# Fitting a minibinder to a streptococcal flavoprotein

The surface we are looking at belongs to a Streptococcus flavoprotein. It is mostly helical, with aromatic side chains across the middle and polar ones at either end, and a 65-residue minibinder lays its first helix along it.

Here is the target: MDKKNLLVLVTGSVGASNVDTYLYYIKKFYNVKVILSENSKKFISKELISYFCDKVYDEIFVEEVVPHVFLPYESDLLLILPATANVIGKIANGIADDLVTATVLNFNKKIIFCPNMNSTMWDNHIVQRNVSILKELGHIFLFESKKTYEVGLRKAIDSTCSMLQPQSLVKELIKLENIVLEEGH

And here is the starting binder: MSEEEGKKVRKAIAWKIVGIRASLFDIPYVLKFGEKGKVKEEVEKILKILKKNVIELIEIIRKNF

Backbone model:
Amino acid sequence: MDKKNLLVLVTGSVGASNVDTYLYYIKKFYNVKVILSENSKKFISKELISYFCDKVYDEIFVEEVVPHVFLPYESDLLLILPATANVIGKIANGIADDLVTATVLNFNKKIIFCPNMNSTMWDNHIVQRNVSILKELGHIFLFESKKTYEVGLRKAIDSTCSMLQPQSLVKELIKLENIVLEEGH
Amino acid sequence: MSEEEGKKVRKAIAWKIVGIRASLFDIPYVLKFGEKGKVKEEVEKILKILKKNVIELIEIIRKNF
């Protein structure tokens, strides 16, 4: 069977520093192209990412065409890994001011978000409202949440939003393919 | 070393480093989620892959630097 086309959008959080490892696992099952945001380049180089995918895009114009138009058209799945509070907020509010957000808003299928941010941001009502907007539109959020209970304060003190382990992420992506194919009936 | 040869060496190094890192992720994953009765065999297989990648990385460094 032919591999599905997966478009991976990398945005600027600490989780971006490990995206080459995630692509190592993902590339076994998908034809992978990557879009790098400008902020993601603070965490991982374009050259390094290029070793683990078919092509990397970080410019609005390539070869007289625009990637934010043709990449969504040719892609079966779109994954934002990691997804920052910034990109979640922009997409929830229809902002398309860079290559990443323009690409997402040209994708007419369900988007898979892998959020990565500290608990203060994740627990913020404004962030959660934006997440709810995107979930209501049918988009998918994949993450790990871990609470730490501090006995002296008798309450949970941390609800970190972390990326799934690479092995678990690949399993979830494969499940989502099957769901999409079944929905085509 | 030509620019193209240098890129091939950097790519080979990057693949070995990420393969080593994947083994370091796979071991605790198998310990936590692996099929009972097969964990030892799976971890031993991962350790063989890890050892091979380390040896090959050393060889790449020795040959090119």

At one end, binder R10 forms a salt bridge with target E47. In the middle, binder W15, V18 and A22 meet a patch made of target Y24, Y25 and F52. At the far end, binder F25, D26 and Y29 reach the target stretch around Q167.

All structures and outcomes here are computer predictions, with no experiment to confirm them. Each step modifies the best binder so far, which we call the working design.

## 1. G19L + G37D

The G19L + G37D variant looks like a better binder in the prediction, and becomes the working design. Glycine 19 only grazes target Y24, whereas leucine rests against the ring, plausibly covering exposed nonpolar surface. Position 37 sits in a loop with no lasting target contact. Leucine is the likelier contributor, though this step cannot separate them.

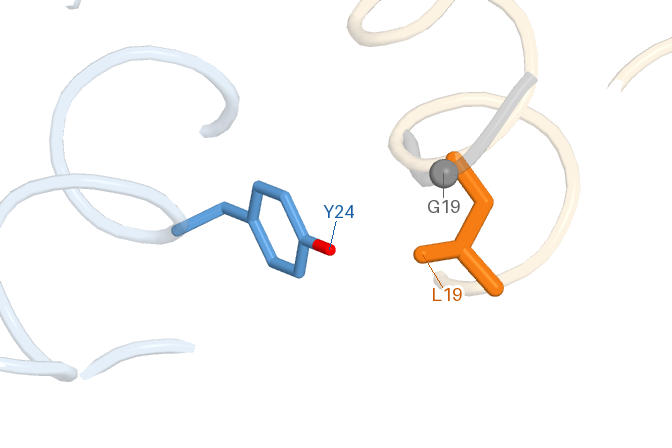
G19L beside target Y24, with the old side chain gray, the new one orange and target residues blue. These views use one predicted model apiece and draw its polar contacts as dashes; the text goes by what most predictions agree on, which may be fewer bonds.

## 2. R21K

Per the model, R21K probably enhances recognition of the target, so we keep it. Arginine forms a salt bridge with target D20 and a hydrogen bond to T21. Lysine gives up both, stays against T21 and hydrogen-bonds to target N18. Perhaps the slimmer tip fits this polar spot more comfortably.

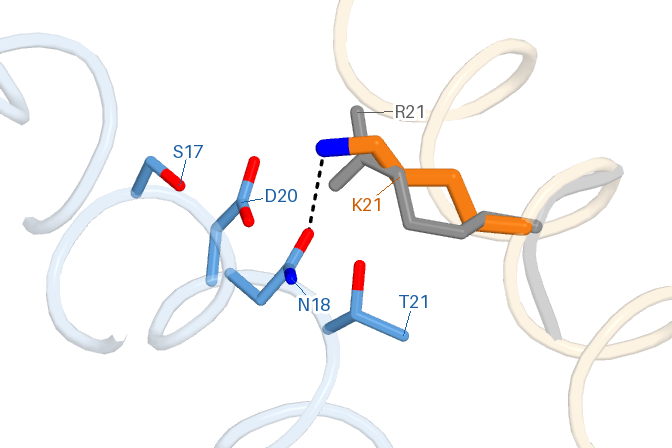
R21K with target S17, N18, D20 and T21.

## 3. V18Q + K21N + A22Y

Together, V18Q + K21N + A22Y are predicted to hurt binding badly, and we drop them. The model cannot place this binder reliably, so we have only the old contacts to go on. Valine 18 nestles among target D20, T21, Y24 and F52, and alanine 22 lies against Y24 and Y25. Larger side chains may crowd these sites, but asparagine 21 could share the blame.

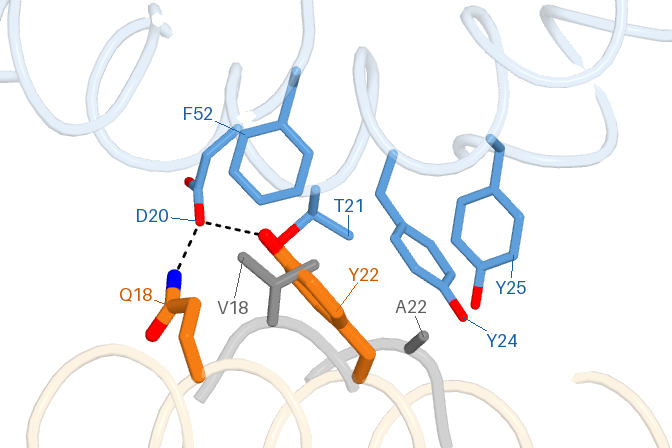
A22Y and V18Q with target D20, T21, Y24, Y25 and F52.

## 4. K11M + Y29D

For K11M + Y29D, the computed verdict is weaker binding than the working design. Methionine 11 still touches target Y51 and aspartate 29 still touches Q167, while binder D26 stops resting on target Y25. Losing the broad tyrosine ring may matter, but neither change is isolated.

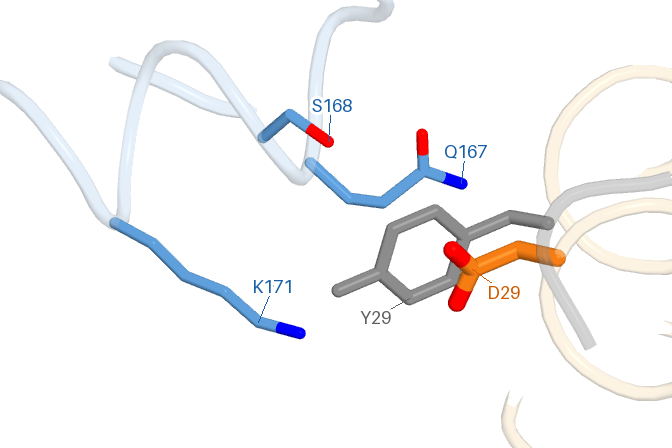
Y29D with target Q167, S168 and K171.

## 5. R10K + L19F + A22K

The R10K + L19F + A22K variant is expected to engage the target less strongly. Lysine 10 loses the salt bridge to target E47, while positions 19 and 22 keep their partners. Binder F25 gains contact with target N18 and Y22 but loses its backbone hydrogen bond to Q167. The lost bonds are possible causes, and we discard the set.

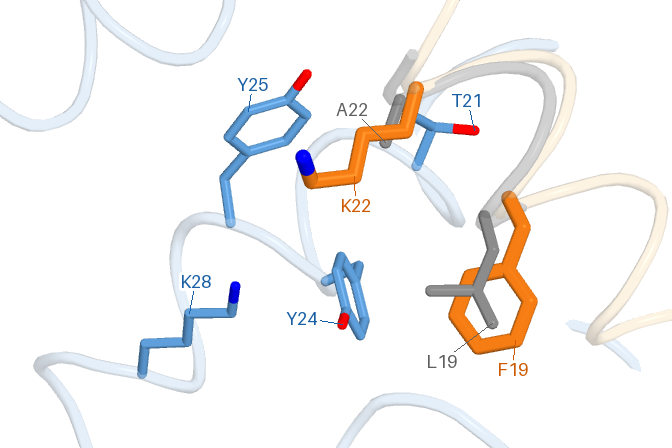
A22K and L19F with target T21, Y24, Y25 and K28.

## 6. E56S

In the prediction, E56S looks neither better nor worse, and we leave it out. Position 56 is on the binder's second helix, where neither side chain holds any contact with the target.

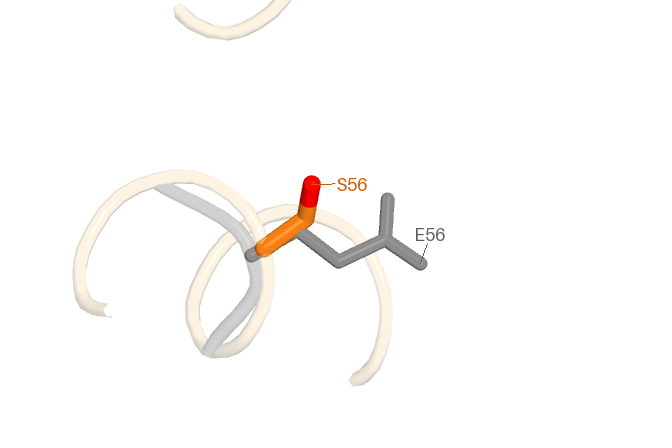
E56S, with no target residue near enough to draw.

## 7. K21L

The model suggests that K21L severely impairs recognition, so lysine stays. Leucine loses the hydrogen bond to target N18 and only brushes T21. A shorter, branched, nonpolar side chain seems poorly suited to this polar neighborhood.

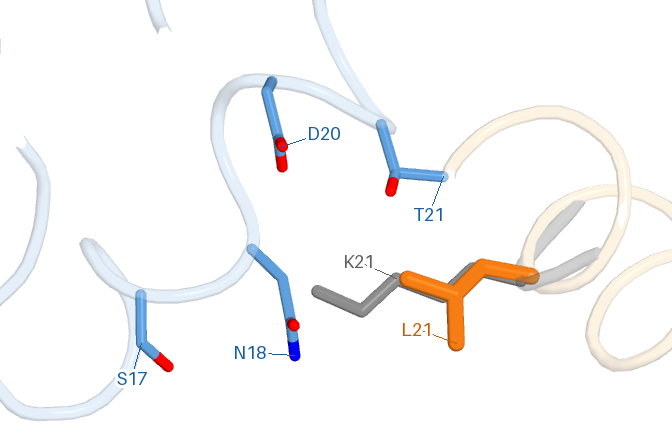
K21L with target S17, N18, D20 and T21.

## 8. F33H

F33H is predicted to be neutral for binding, and is not adopted. At the end of the first helix, phenylalanine just skims target S168 and histidine finds no stable partner, so little is lost or gained.

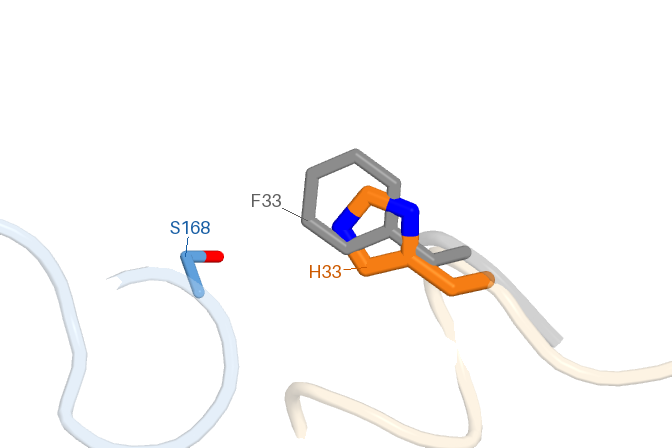
F33H near target S168.

## 9. P28D

For P28D, predicted binding is essentially unchanged. Proline 28 has no persistent target contact, and aspartate only just reaches target Q165. Replacing a proline can relax a helix, but no benefit shows here, and the working design stands.

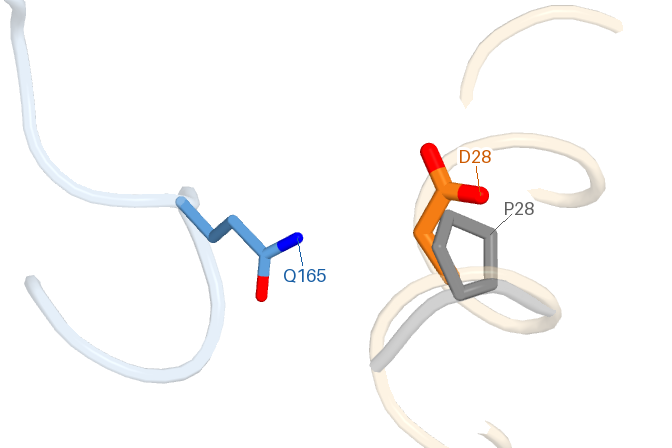
P28D near target Q165.

## 10. L19W + F25Q + Y29M

The L19W + F25Q + Y29M variant engages the target far less strongly in the model, and we drop it. Tryptophan 19 stays on target Y24, and methionine 29 on Q167. Glutamine 25 hydrogen-bonds to target Q165 and Q167, but both it and binder V18 lose their hold on target T21. New polar bonds may be poor payment for lost ring packing, though all three changes are suspects.

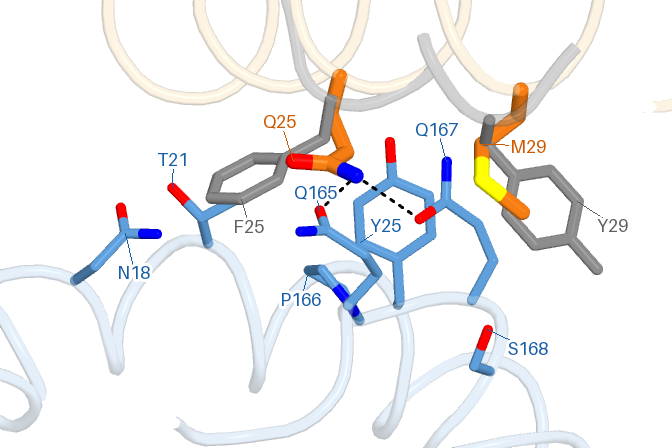
F25Q and Y29M with target N18, T21, Y25, Q165, P166, Q167 and S168.

## 11. K40E

K40E looks about as good a binder as the working design, by the prediction, and we pass over it. This charge reversal lies on the second helix, without regular target contact before or after.

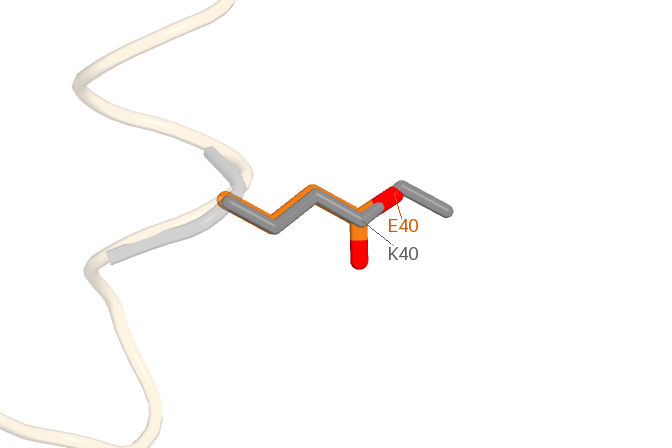
K40E, with no target residue near enough to draw.

## 12. L19G

Per the model, L19G probably impairs recognition. Glycine gives up the contact with target Y24, and binder V18 slips off target T21. Since D37 is still present, this isolates the value of leucine, which we keep. It likely helps by covering the ring, and perhaps by steadying the helix.

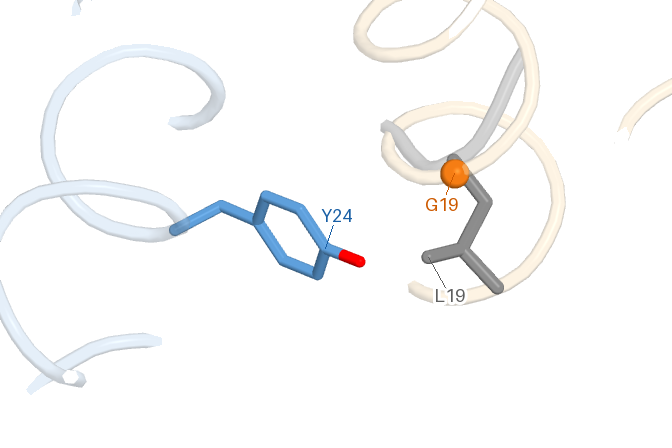
L19G beside target Y24.

## 13. P28D + K32E + F33H

The combination P28D + K32E + F33H is predicted to help binding, and becomes the working design. Glutamate 32 and histidine 33 both hydrogen-bond to target Q165, aspartate 28 grazes it, and binder Y29 now leans on it. This small polar network apparently outweighs placing E32 near the like charge of target E144. P28D and F33H were each neutral alone, so the gain may come from K32E or from cooperation among the changes.

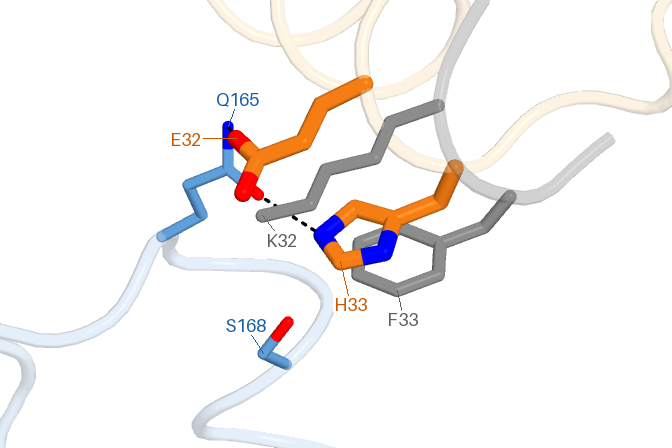
F33H and K32E with target Q165 and S168.

## 14. W15F + K21R

For W15F + K21R, the model calls binding weaker, and we keep neither. Tryptophan 15 spans target Y24 and F52, while the smaller phenylalanine leaves Y24 for Y51. Arginine 21 regains the salt bridge to target D20 but loses lysine's contact with T21. Either change could be costly, and as in step 2, the salt bridge comes with the less favored design.

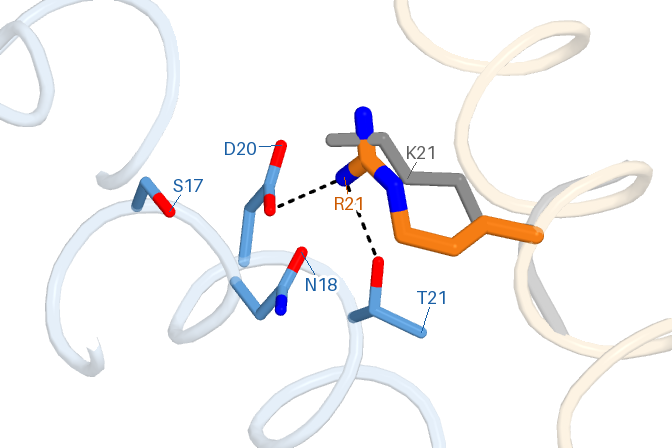
K21R with target S17, N18, D20 and T21.

## 15. K7L + K21L + F25M

We expect K7L + K21L + F25M to engage the target less strongly, so the working design stays. Position 7 remains at the fringe, near target Y51. Leucine 21 again hardly reaches target T21, and methionine 25 keeps T21 and P166 but loses N18 and Y22. K21L was harmful alone, so we cannot tell what the others contribute.

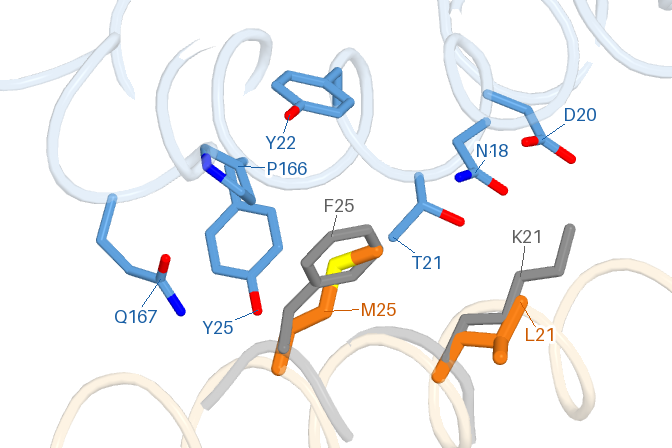
F25M and K21L with target N18, D20, T21, Y22, Y25, P166 and Q167.

## 16. K11R + D28E + Y29L

K11R + D28E + Y29L looks like a much worse binder in the prediction, and is dropped. Arginine 11 stays on target Y51, and glutamate 28 gains a hydrogen bond to target Q165. But leucine 29 loses tyrosine's contact with Q165 and its hydrogen bond to target K171. Binder E32 and H33 also let go of Q165, and the F25 backbone releases Q167. This end of the interface seems to unravel, whichever change triggers it.

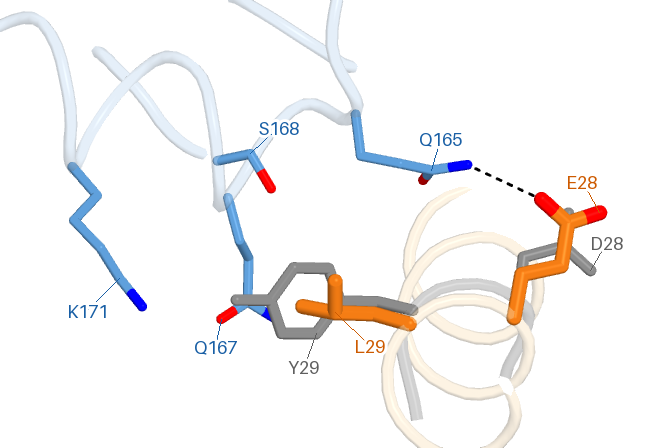
Y29L and D28E with target Q165, Q167, S168 and K171.

## 17. R10F

Per the model, R10F probably leaves recognition intact, and we retain arginine. Phenylalanine trades the salt bridge with target E47 for packing against E47, L48 and Y51. The two kinds of contact appear to be worth about the same here.

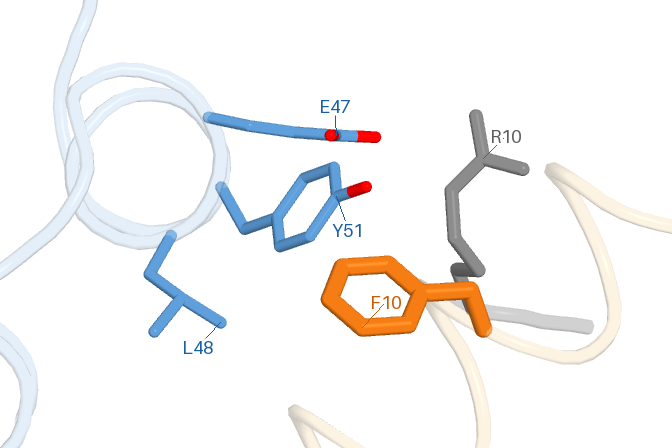
R10F with target E47, L48 and Y51.

## What this target wants

The best design is the one from step 13, carrying G19L + R21K + P28D + K32E + F33H + G37D. It is predicted to bind far better than the start, with a confidently modelled interface.

Its sequence is: MSEEEGKKVRKAIAWKIVLIKASLFDIDYVLEHGEKDKVKEEVEKILKILKKNVIELIEIIRKNF

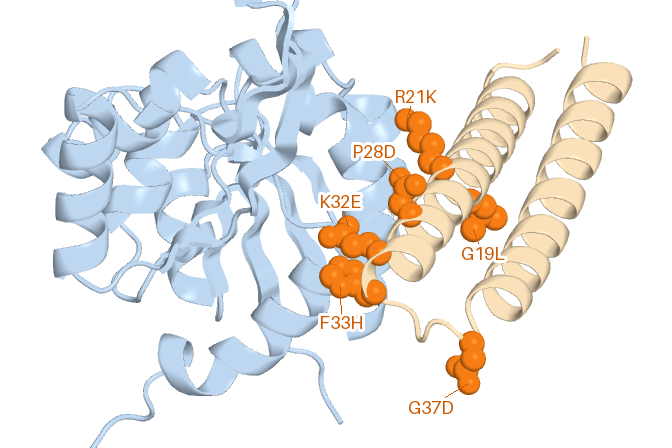
The final complex, with the target pale blue, the binder pale orange and side chains that differ from the start as orange spheres.

The predictions favor a nonpolar center, with binder W15, V18, L19 and A22 gathered around target Y24. Beside it, they prefer lysine at binder position 21, against target T21. Positions 19 and 21 have the firmest evidence, from single changes: avoid glycine at 19 and leucine at 21, where even arginine does less well.

Farther along, the favored design keeps aromatic rings at binder positions 25 and 29, with D26 bonding to target Y25 and Q167, and polar E32 and H33 meeting target Q165. Every variant that replaces one of those rings, shrinks W15 or enlarges A22 is predicted to bind worse, though always alongside other changes.

Binder position 10 accepts either arginine's salt bridge or phenylalanine's packing, and the changes tried at 40 and 56 make no evident difference. Above all, the predictions favor keeping the close fit of the first helix, even when a replacement offers a new hydrogen bond or salt bridge.